# A nanobody against PilT, one step at a time

The target was twitching motility protein PilT from Enterobacteriaceae, possibly a single domain of it.

Target sequence: MSFRRRRKIRFRSQLAGSLCAVLAQKLLPARQGGRVALYELLVNTPAVANLIREGKVHQLPGVMQTGMQAGMLTFTQSFQQRVAAGAL

Starting nanobody (both chains numbered sequentially, with no antibody scheme): QVQLQESGGGLVQAGGSLRLSCAASGRTSSIDLTGWFRQAPGKEREFVAAIDLSSGSTNYADSVKGRFTISRDNAKNTVYLQMNSLKPEDTAVYYCAALVRISGPLYRLYWGQGTQVTVSS

Predicted structure:
Amino acid sequence: MSFRRRRKIRFRSQLAGSLCAVLAQKLLPARQGGRVALYELLVNTPAVANLIREGKVHQLPGVMQTGMQAGMLTFTQSFQQRVAAGAL
Amino acid sequence: QVQLQESGGGLVQAGGSLRLSCAASGRTSSIDLTGWFRQAPGKEREFVAAIDLSSGSTNYADSVKGRFTISRDNAKNTVYLQMNSLKPEDTAVYYCAALVRISGPLYRLYWGQGTQVTVSS
């Protein structure tokens, strides 16, 4: 195992153990004027923590899509919510 | 700037299928998310489906789940809506829309001109 690989594994383990949540935001003009945000929320559940440790971040969107009970939300779900509310 | 061109609409019998295309041109590398919407006469525009082009995440309206599939071909800068088991209630003008990054957290929504889908009983 190379020196760079060992540093990456240690970093991912530290991140998985300490992360609480990540909130991302996209701002755009609202239909009626002003601004509206789309949100994406990743919550560090045990499943998410395992994916982070293994460097499998490309699998996180699927976990978020099905993780609404844990408070997770994808940008596509947020987009649907804003349209349904008439904001877009 | 981004331009969107829908195609693939038409007249189809109930139970049939159509595939819509949304071809993007211009600053296509700045497109983060593409969605499909529809508007029937006398009704408000409603969400149909969306795909996040960076993550591959998809979302569908309940009325189309299991019948419609959104997909993409990044090499062609095109997003598709495969519509199966079509019902007369699916009759509408279908629009694609693209969420384009302008600067930092700032985005803009661009719309296509629409394509008519008519489902006869």

All structures and effects on binding described here were computed rather than measured, and the predictions may be mistaken.

## Step 1: L33N

The first mutation, L33N, fell in the nanobody's CDR1, where the leucine rested against F75, T76 and F79 on a target helix. The variant was predicted to bind much more weakly than the starting design, which remained the current lead.

It could not be placed on the target with confidence. Asparagine is shorter than leucine and strongly polar, so it probably made a poor partner for the target's phenylalanine rings, which offer an amide little hydrogen bonding.

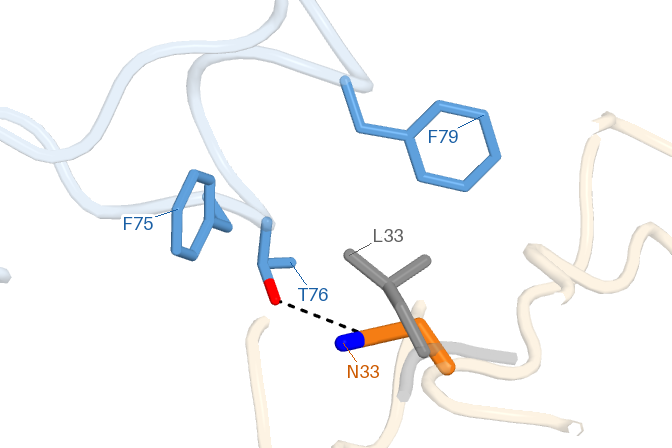
L33N near target F75, T76 and F79, with the old side chain gray, the new one orange and the target's residues blue. Each close-up shows one of several predicted models, with close polar atoms joined by dashes; some don't hold up in repeat predictions, and the text doesn't count them.

## Step 2: L99N

In CDR3, L99 lay against L28 on a target strand. With the mutation L99N, the nanobody was predicted to bind more weakly, and the change was dropped.

Again no reliable pose emerged. The likely cost was the loss of a hydrophobic contact, together with the penalty for drawing an amide out of water to sit beside a leucine.

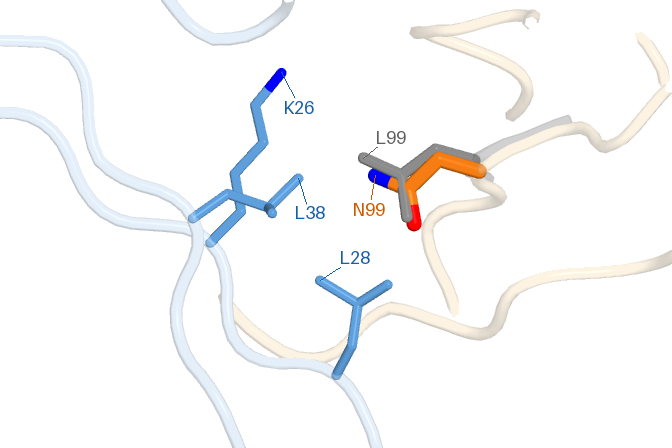
L99N with target K26, L28 and L38.

## Step 3: Y107H

Y107H altered a CDR3 tyrosine that leaned on target K26 and made a backbone-to-backbone hydrogen bond with target L27. This variant was predicted to bind more tightly and became the current lead.

H107 kept both interactions, and the nanobody's P105 now also nestled against L27. The smaller ring may have let the loop settle more closely along the target strand, although so modest a change in contacts left the reason uncertain.

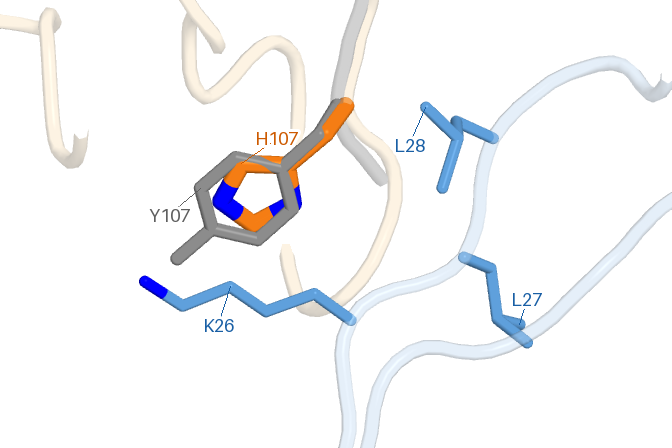
Y107H beside target K26, L27 and L28.

## Step 4: D52Y

D52, in CDR2, sat close to target E40, putting negative charge beside negative charge. D52Y replaced it with a neutral aromatic residue. The result was predicted to bind far more weakly than the current lead and was discarded.

Y52 hydrogen-bonded to the backbone of target T76, and other contacts shifted: the nanobody's F47 reached T76, while its L99 and H107 formed new interactions with K26. However, L33 lost target F75 and T76, and D32 no longer lay snugly against K26. The bulky ring probably pulled CDR1 off its site, costing more than any relief of repulsion returned.

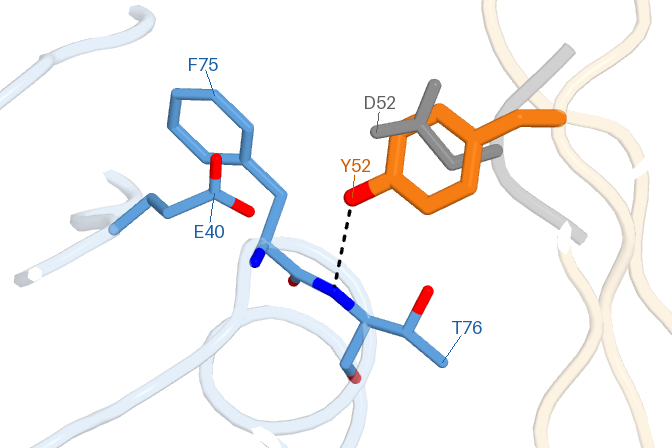
D52Y with target E40, F75 and T76.

## Step 5: S55F

S55F put a large ring in place of a CDR2 serine that touched target P61. The variant was predicted to bind about as tightly as the current lead, so the serine stayed.

F55 spread across target E40, L60, P61 and M64, and the nanobody's S57 picked up T74. There was evidently room for a ring, but the extra contact brought no net gain. Perhaps covering the charged E40 offset the hydrophobic benefit.

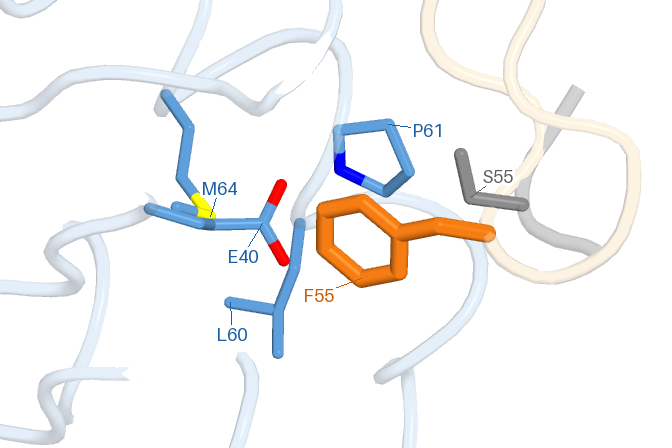
S55F among target E40, L60, P61 and M64.

## Step 6: L33Y, G35T, I51M and H107R

This step combined L33Y and G35T in CDR1, I51M in CDR2 and H107R in CDR3. L33 had sat on target F75, T76 and F79, while G35 only grazed F79 and I51 grazed T76. H107 had lain along K26, with its backbone bonded to L27. Together, the mutations gave a nanobody predicted to bind much more weakly, and none was kept.

The model found no dependable arrangement for the complex. Tyrosine may have crowded the helix, and arginine would have brought positive charge near target K26, but the blame could not be assigned to any one mutation.

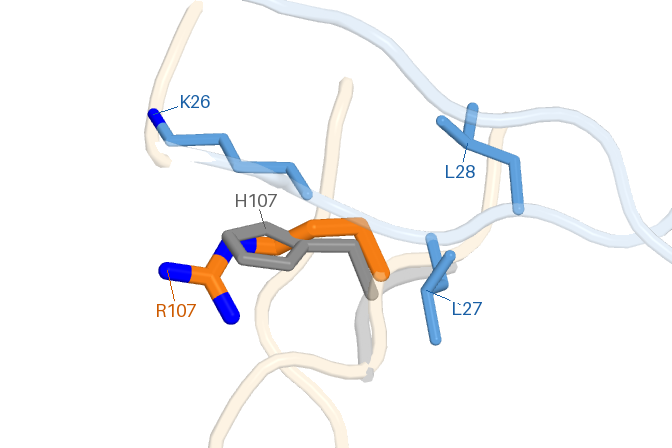
H107R next to target K26, L27 and L28.

## Step 7: L33Q

L33Q returned to the CDR1 leucine that covered target F75, T76 and F79, this time with glutamine. Once again the design was predicted to bind far more weakly, and the current lead stood.

Its position on the target was unresolved. Glutamine reaches farther than asparagine, so the outcome of step 1 was unlikely to reflect length alone. Both results suggested that this patch suited a nonpolar side chain.

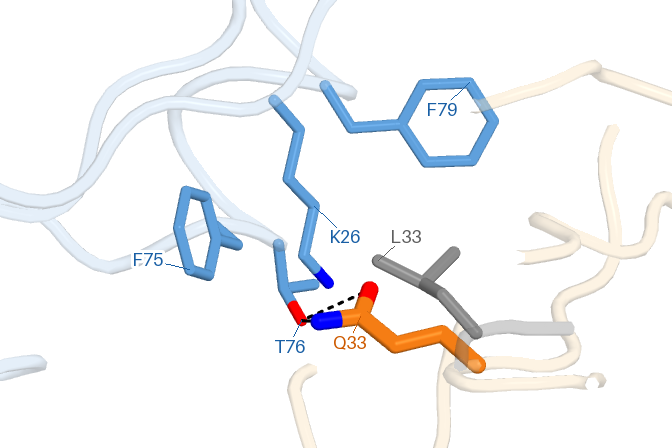
L33Q with target K26, F75, T76 and F79.

## Step 8: D32S

The neighboring D32 lay against target K26 and formed a salt bridge with it. After D32S, the nanobody was predicted to bind with essentially unchanged strength, and the aspartate was retained.

S32 made a hydrogen bond to the same lysine. Salt bridges near solvent often contribute little once the cost of shedding water is paid, which may be why a neutral polar partner served as well.

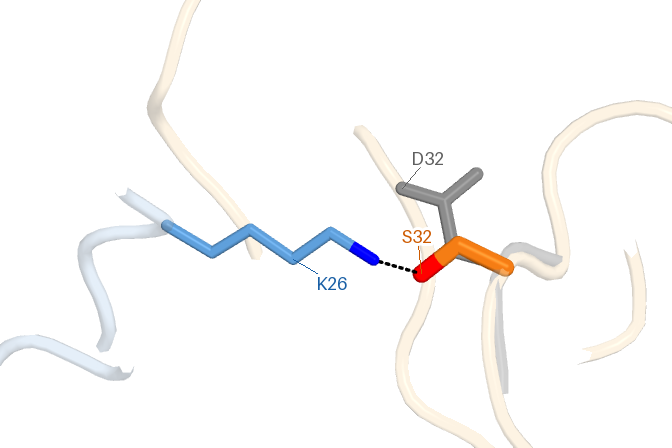
D32S alongside target K26.

## Step 9: L99I

L99I exchanged the CDR3 leucine that contacted target L28 for its isomer. The isoleucine version was predicted to bind more tightly, and it took over as the current lead, carrying H107 with it.

I99 held on to L28 and also reached F79, linking the target's strand and helix. Around it, the nanobody's L33 gained contact with K26, H107 with L28, and L109 with L88. Taken with L99N, this suggested that the position needed hydrophobic character, and that a side chain branched nearer the backbone fitted the space better.

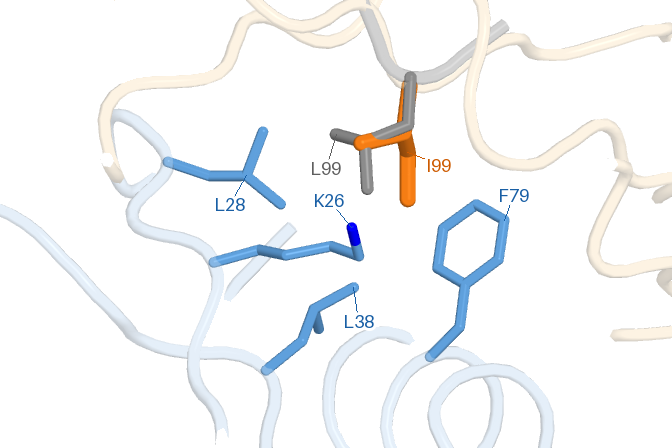
L99I amid target K26, L28, L38 and F79.

## Step 10: G35Y, T58V, A97L and R108S

Next came G35Y in CDR1, T58V in CDR2, and A97L and R108S in CDR3. G35 and A97 had each just brushed target F79, and R108 had skimmed L28 and P29. T58 had hydrogen-bonded to Q65 through its backbone. The combination was predicted to bind much more weakly and was set aside.

No trustworthy pose was obtained. Enlarging both small residues beside F79 could have left too little room for the target's ring, though neither change was tested alone.

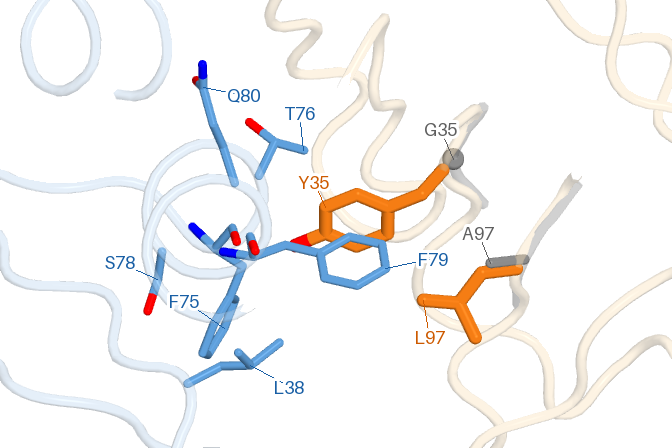
G35Y and A97L, overlaid on the earlier design's pose, with target L38, F75, T76, S78, F79 and Q80.

## Step 11: G35S, P105A, L106N and R108Q

G35S was joined by the CDR3 mutations P105A, L106N and R108Q. P105 and L106 had both rested on target L27, with P105 also bonded to it backbone to backbone. G35 had been at the fringe of F79, and R108 at the fringe of L28 and P29. This variant was predicted to bind about as well as the current lead and did not replace it.

S35 now met F79, and A105 preserved the proline's interactions with L27. N106 traded the L27 contact for a hydrogen bond to target R35, Q108 settled on P29, and the nanobody's L33 lost K26. Gains and losses may have balanced. The backbone bond at position 105 evidently did not require proline.

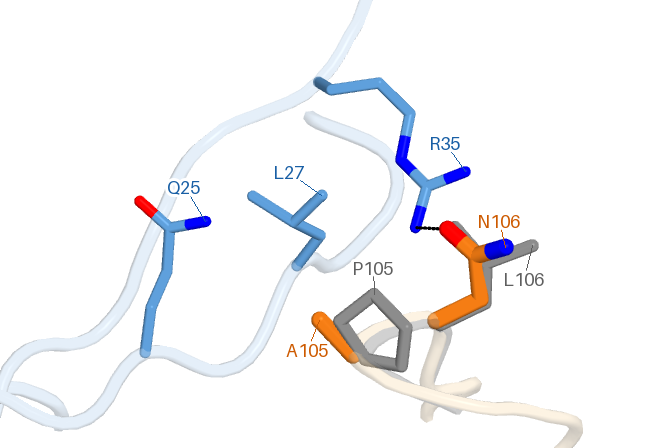
P105A and L106N near target Q25, L27 and R35.

## Step 12: D52F, S57Q, P105F and H107S

D52F and S57Q changed CDR2, while P105F and H107S changed CDR3. D52 had been near target E40, and S57 had lightly touched P61, Q65, T74 and T76. P105 and H107 had paired with the backbone of L27, the proline also resting on L27 and the histidine on K26 and L28. The nanobody was predicted to bind far more weakly, so the current lead was unchanged.

The complex could not be modelled with any certainty. A ring at position 52 recalled the unfavorable D52Y, and serine at 107 would have covered less of the strand, but these remained untested explanations.

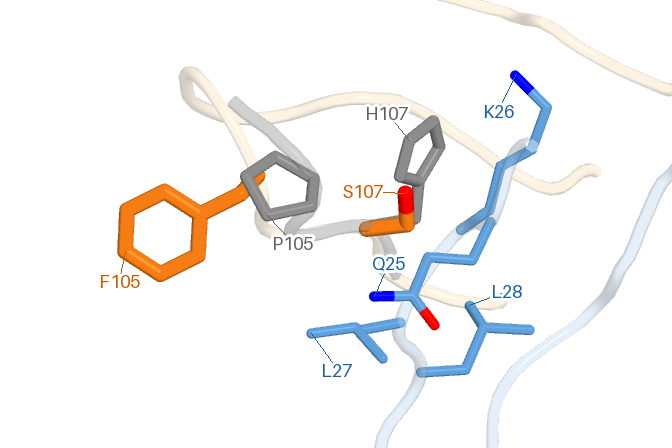
P105F and H107S, superimposed on the earlier design's pose, with target Q25, K26, L27 and L28.

## Step 13: T58S

T58S removed a methyl group from the CDR2 residue whose backbone bonded to target Q65. The variant was predicted to bind neither more tightly nor more weakly, and it was not adopted.

S58 kept the bond, as one would expect of a main-chain interaction, and the nanobody's S57 added its own to Q65. Meanwhile N59 lost its hydrogen bond to the backbone of target T76, and L109 lost contact with L88. These small shifts appeared to cancel.

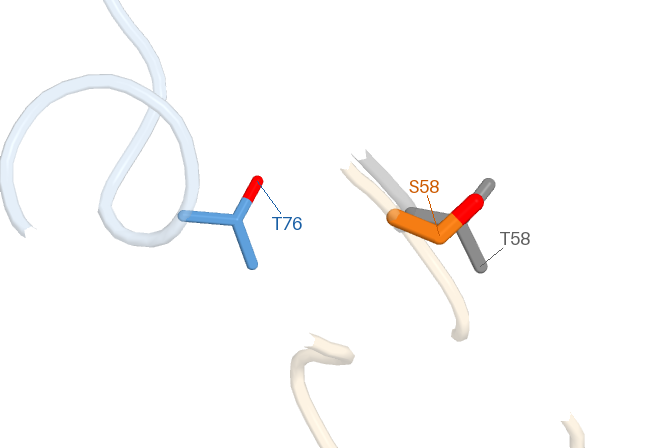
T58S shown with target T76.

## Step 14: D32L, D52L, N59I and P105D

This set comprised D32L, D52L, N59I and P105D. D32 had formed the salt bridge with target K26, D52 had neighbored E40, and P105 had paired with L27. N59, in CDR2, had lain on target T76 and Q77, hydrogen-bonding to Q80 and to the T76 backbone. The design was predicted to bind much more weakly and went no further.

It had no convincing pose. The leucines and isoleucine put hydrocarbon beside charged or polar target groups, plausibly leaving those groups without partners, but the individual effects could not be separated.

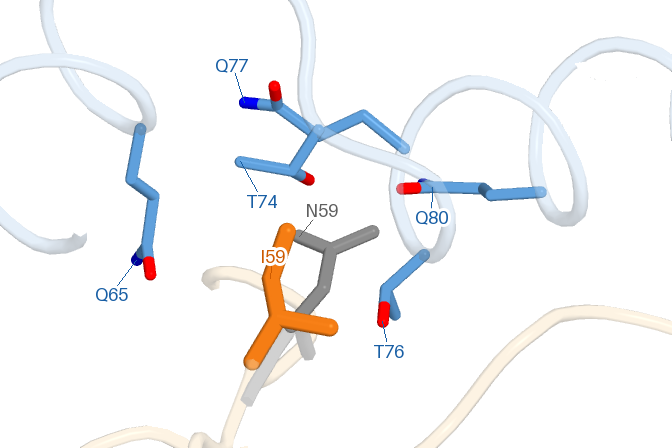
N59I with target Q65, T74, T76, Q77 and Q80.

## Step 15: N59Y

N59Y changed only the asparagine that contacted target T76, Q77 and Q80. With tyrosine there, the nanobody was predicted to bind much as before, and N59 was kept.

Y59 lay against target Q65, T74 and T76 without the former hydrogen bonds. The nanobody's L33 lost K26 and F75, while its framework R45 was no longer near the like-charged target R31. The asparagine's hydrogen bonds thus seemed replaceable, perhaps because the ring supplied comparable contact.

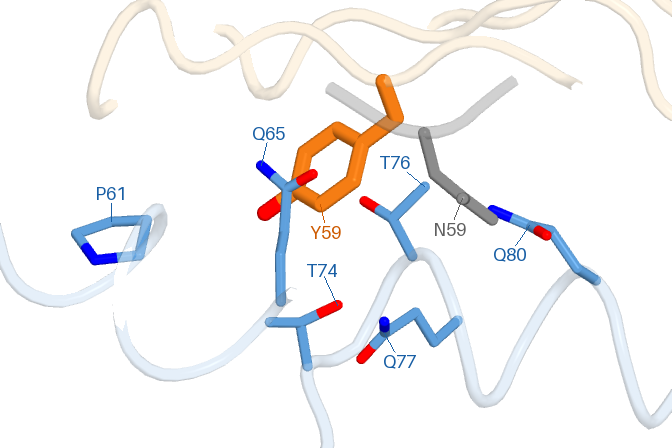
N59Y near target P61, Q65, T74, T76, Q77 and Q80.

## Step 16: T58L, P105Y, H107E and R108Y

T58L was combined with P105Y, H107E and R108Y. T58 had made a backbone bond to target Q65, and P105 and H107 to L27. The proline had also rested on L27 and the histidine on K26 and L28, while R108 had only skirted L28 and P29. Overall, the variant was predicted to bind on a par with the current lead, which stayed in place.

L58 kept the Q65 bond, and E107 retained the histidine's interactions while adding a salt bridge to K26. Y108 lay on P29, and the nanobody's S57 bonded to T76. Y105, however, scarcely reached L27 and lost its backbone bond, which may have offset the gains.

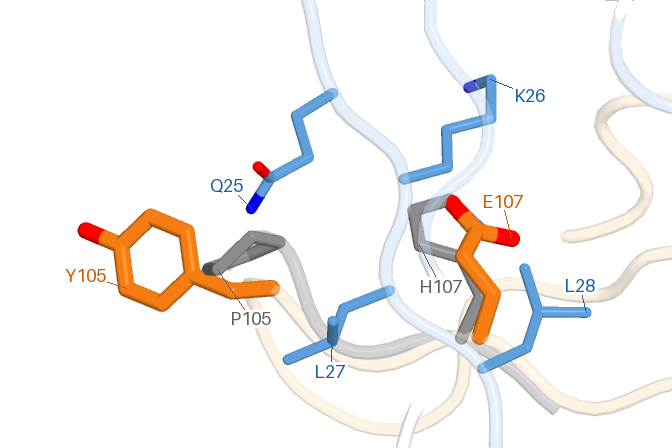
H107E and P105Y along target Q25, K26, L27 and L28.

## Step 17: S55G, T58S, N59H and P105D

S55G, T58S and N59H in CDR2 came together with P105D in CDR3. S55 had been only marginally in touch with target P61, and T58 had bonded to Q65. N59 had engaged T76, Q77 and Q80, and P105 had lain on L27, bonded to its backbone. This nanobody was predicted to bind more tightly and became the current lead, with all these mutations retained.

G55 made no persistent target contact, but S57 now rested on P61, and S58 kept the Q65 bond. H59 lay across T76, Q77 and Q80 and still hydrogen-bonded to Q80. D105 preserved the L27 interactions and added a hydrogen bond to target Q25. The nanobody's R45 was also clear of target R31.

A polar ring at 59 and an added hydrogen bond at 105 were plausible contributors, but neither was isolated. T58S alone had been neutral, and P105D had also appeared in the unfavorable set of step 14, so the credit belonged to the combination.

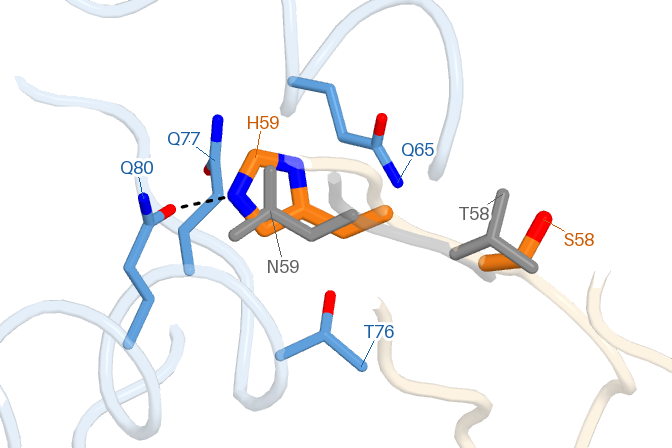
N59H and T58S with target Q65, T76, Q77 and Q80.

## The final design

The best design overall came from step 17 and carried S55G, T58S, N59H, L99I, P105D and Y107H. It was predicted to bind much more tightly than the starting nanobody, and its interface was modelled with confidence.

Final sequence: QVQLQESGGGLVQAGGSLRLSCAASGRTSSIDLTGWFRQAPGKEREFVAAIDLSGGSSHYADSVKGRFTISRDNAKNTVYLQMNSLKPEDTAVYYCAAIVRISGDLHRLYWGQGTQVTVSS

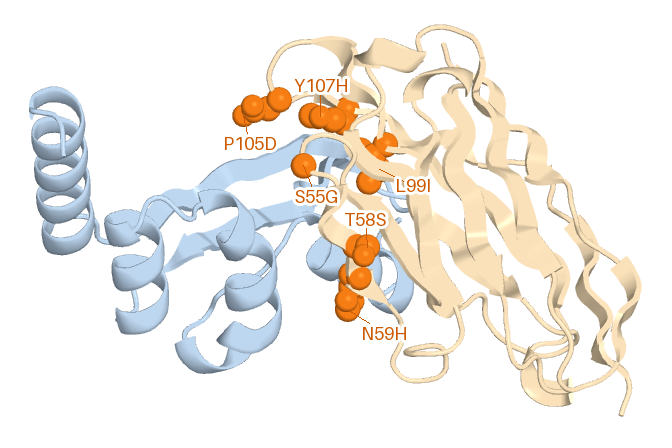
The whole final complex, with the target pale blue, the nanobody pale orange and the side chains that differ from the start as orange spheres.

## What PilT wants from a binder

The predictions favored hydrophobic cover for the target's F75, F79 and L28, with leucine at nanobody position 33 and isoleucine at 99. The nanobody's F37 and L109 completed the cover of F79, although neither was varied.

Along the target strand, the favored designs kept backbone hydrogen bonds from positions 105 and 107 to L27. Histidine was preferred to tyrosine at 107, and aspartate at 105 could reach target Q25. Target K26 accepted either aspartate or serine at position 32. In CDR2, the best design used the backbone at 58 to bind target Q65 and a histidine at 59 to lie across T76, Q77 and Q80. Extra bulk at 55 brought no predicted benefit.

The predictions argued most clearly against polar amides at 33, asparagine at 99, and tyrosine in place of D52, despite that aspartate's closeness to target E40. Large residues at 35 and 97, arginine at 107, and aliphatic residues at 32, 52 and 59 also deserved caution, though they were seen only in unfavorable combinations.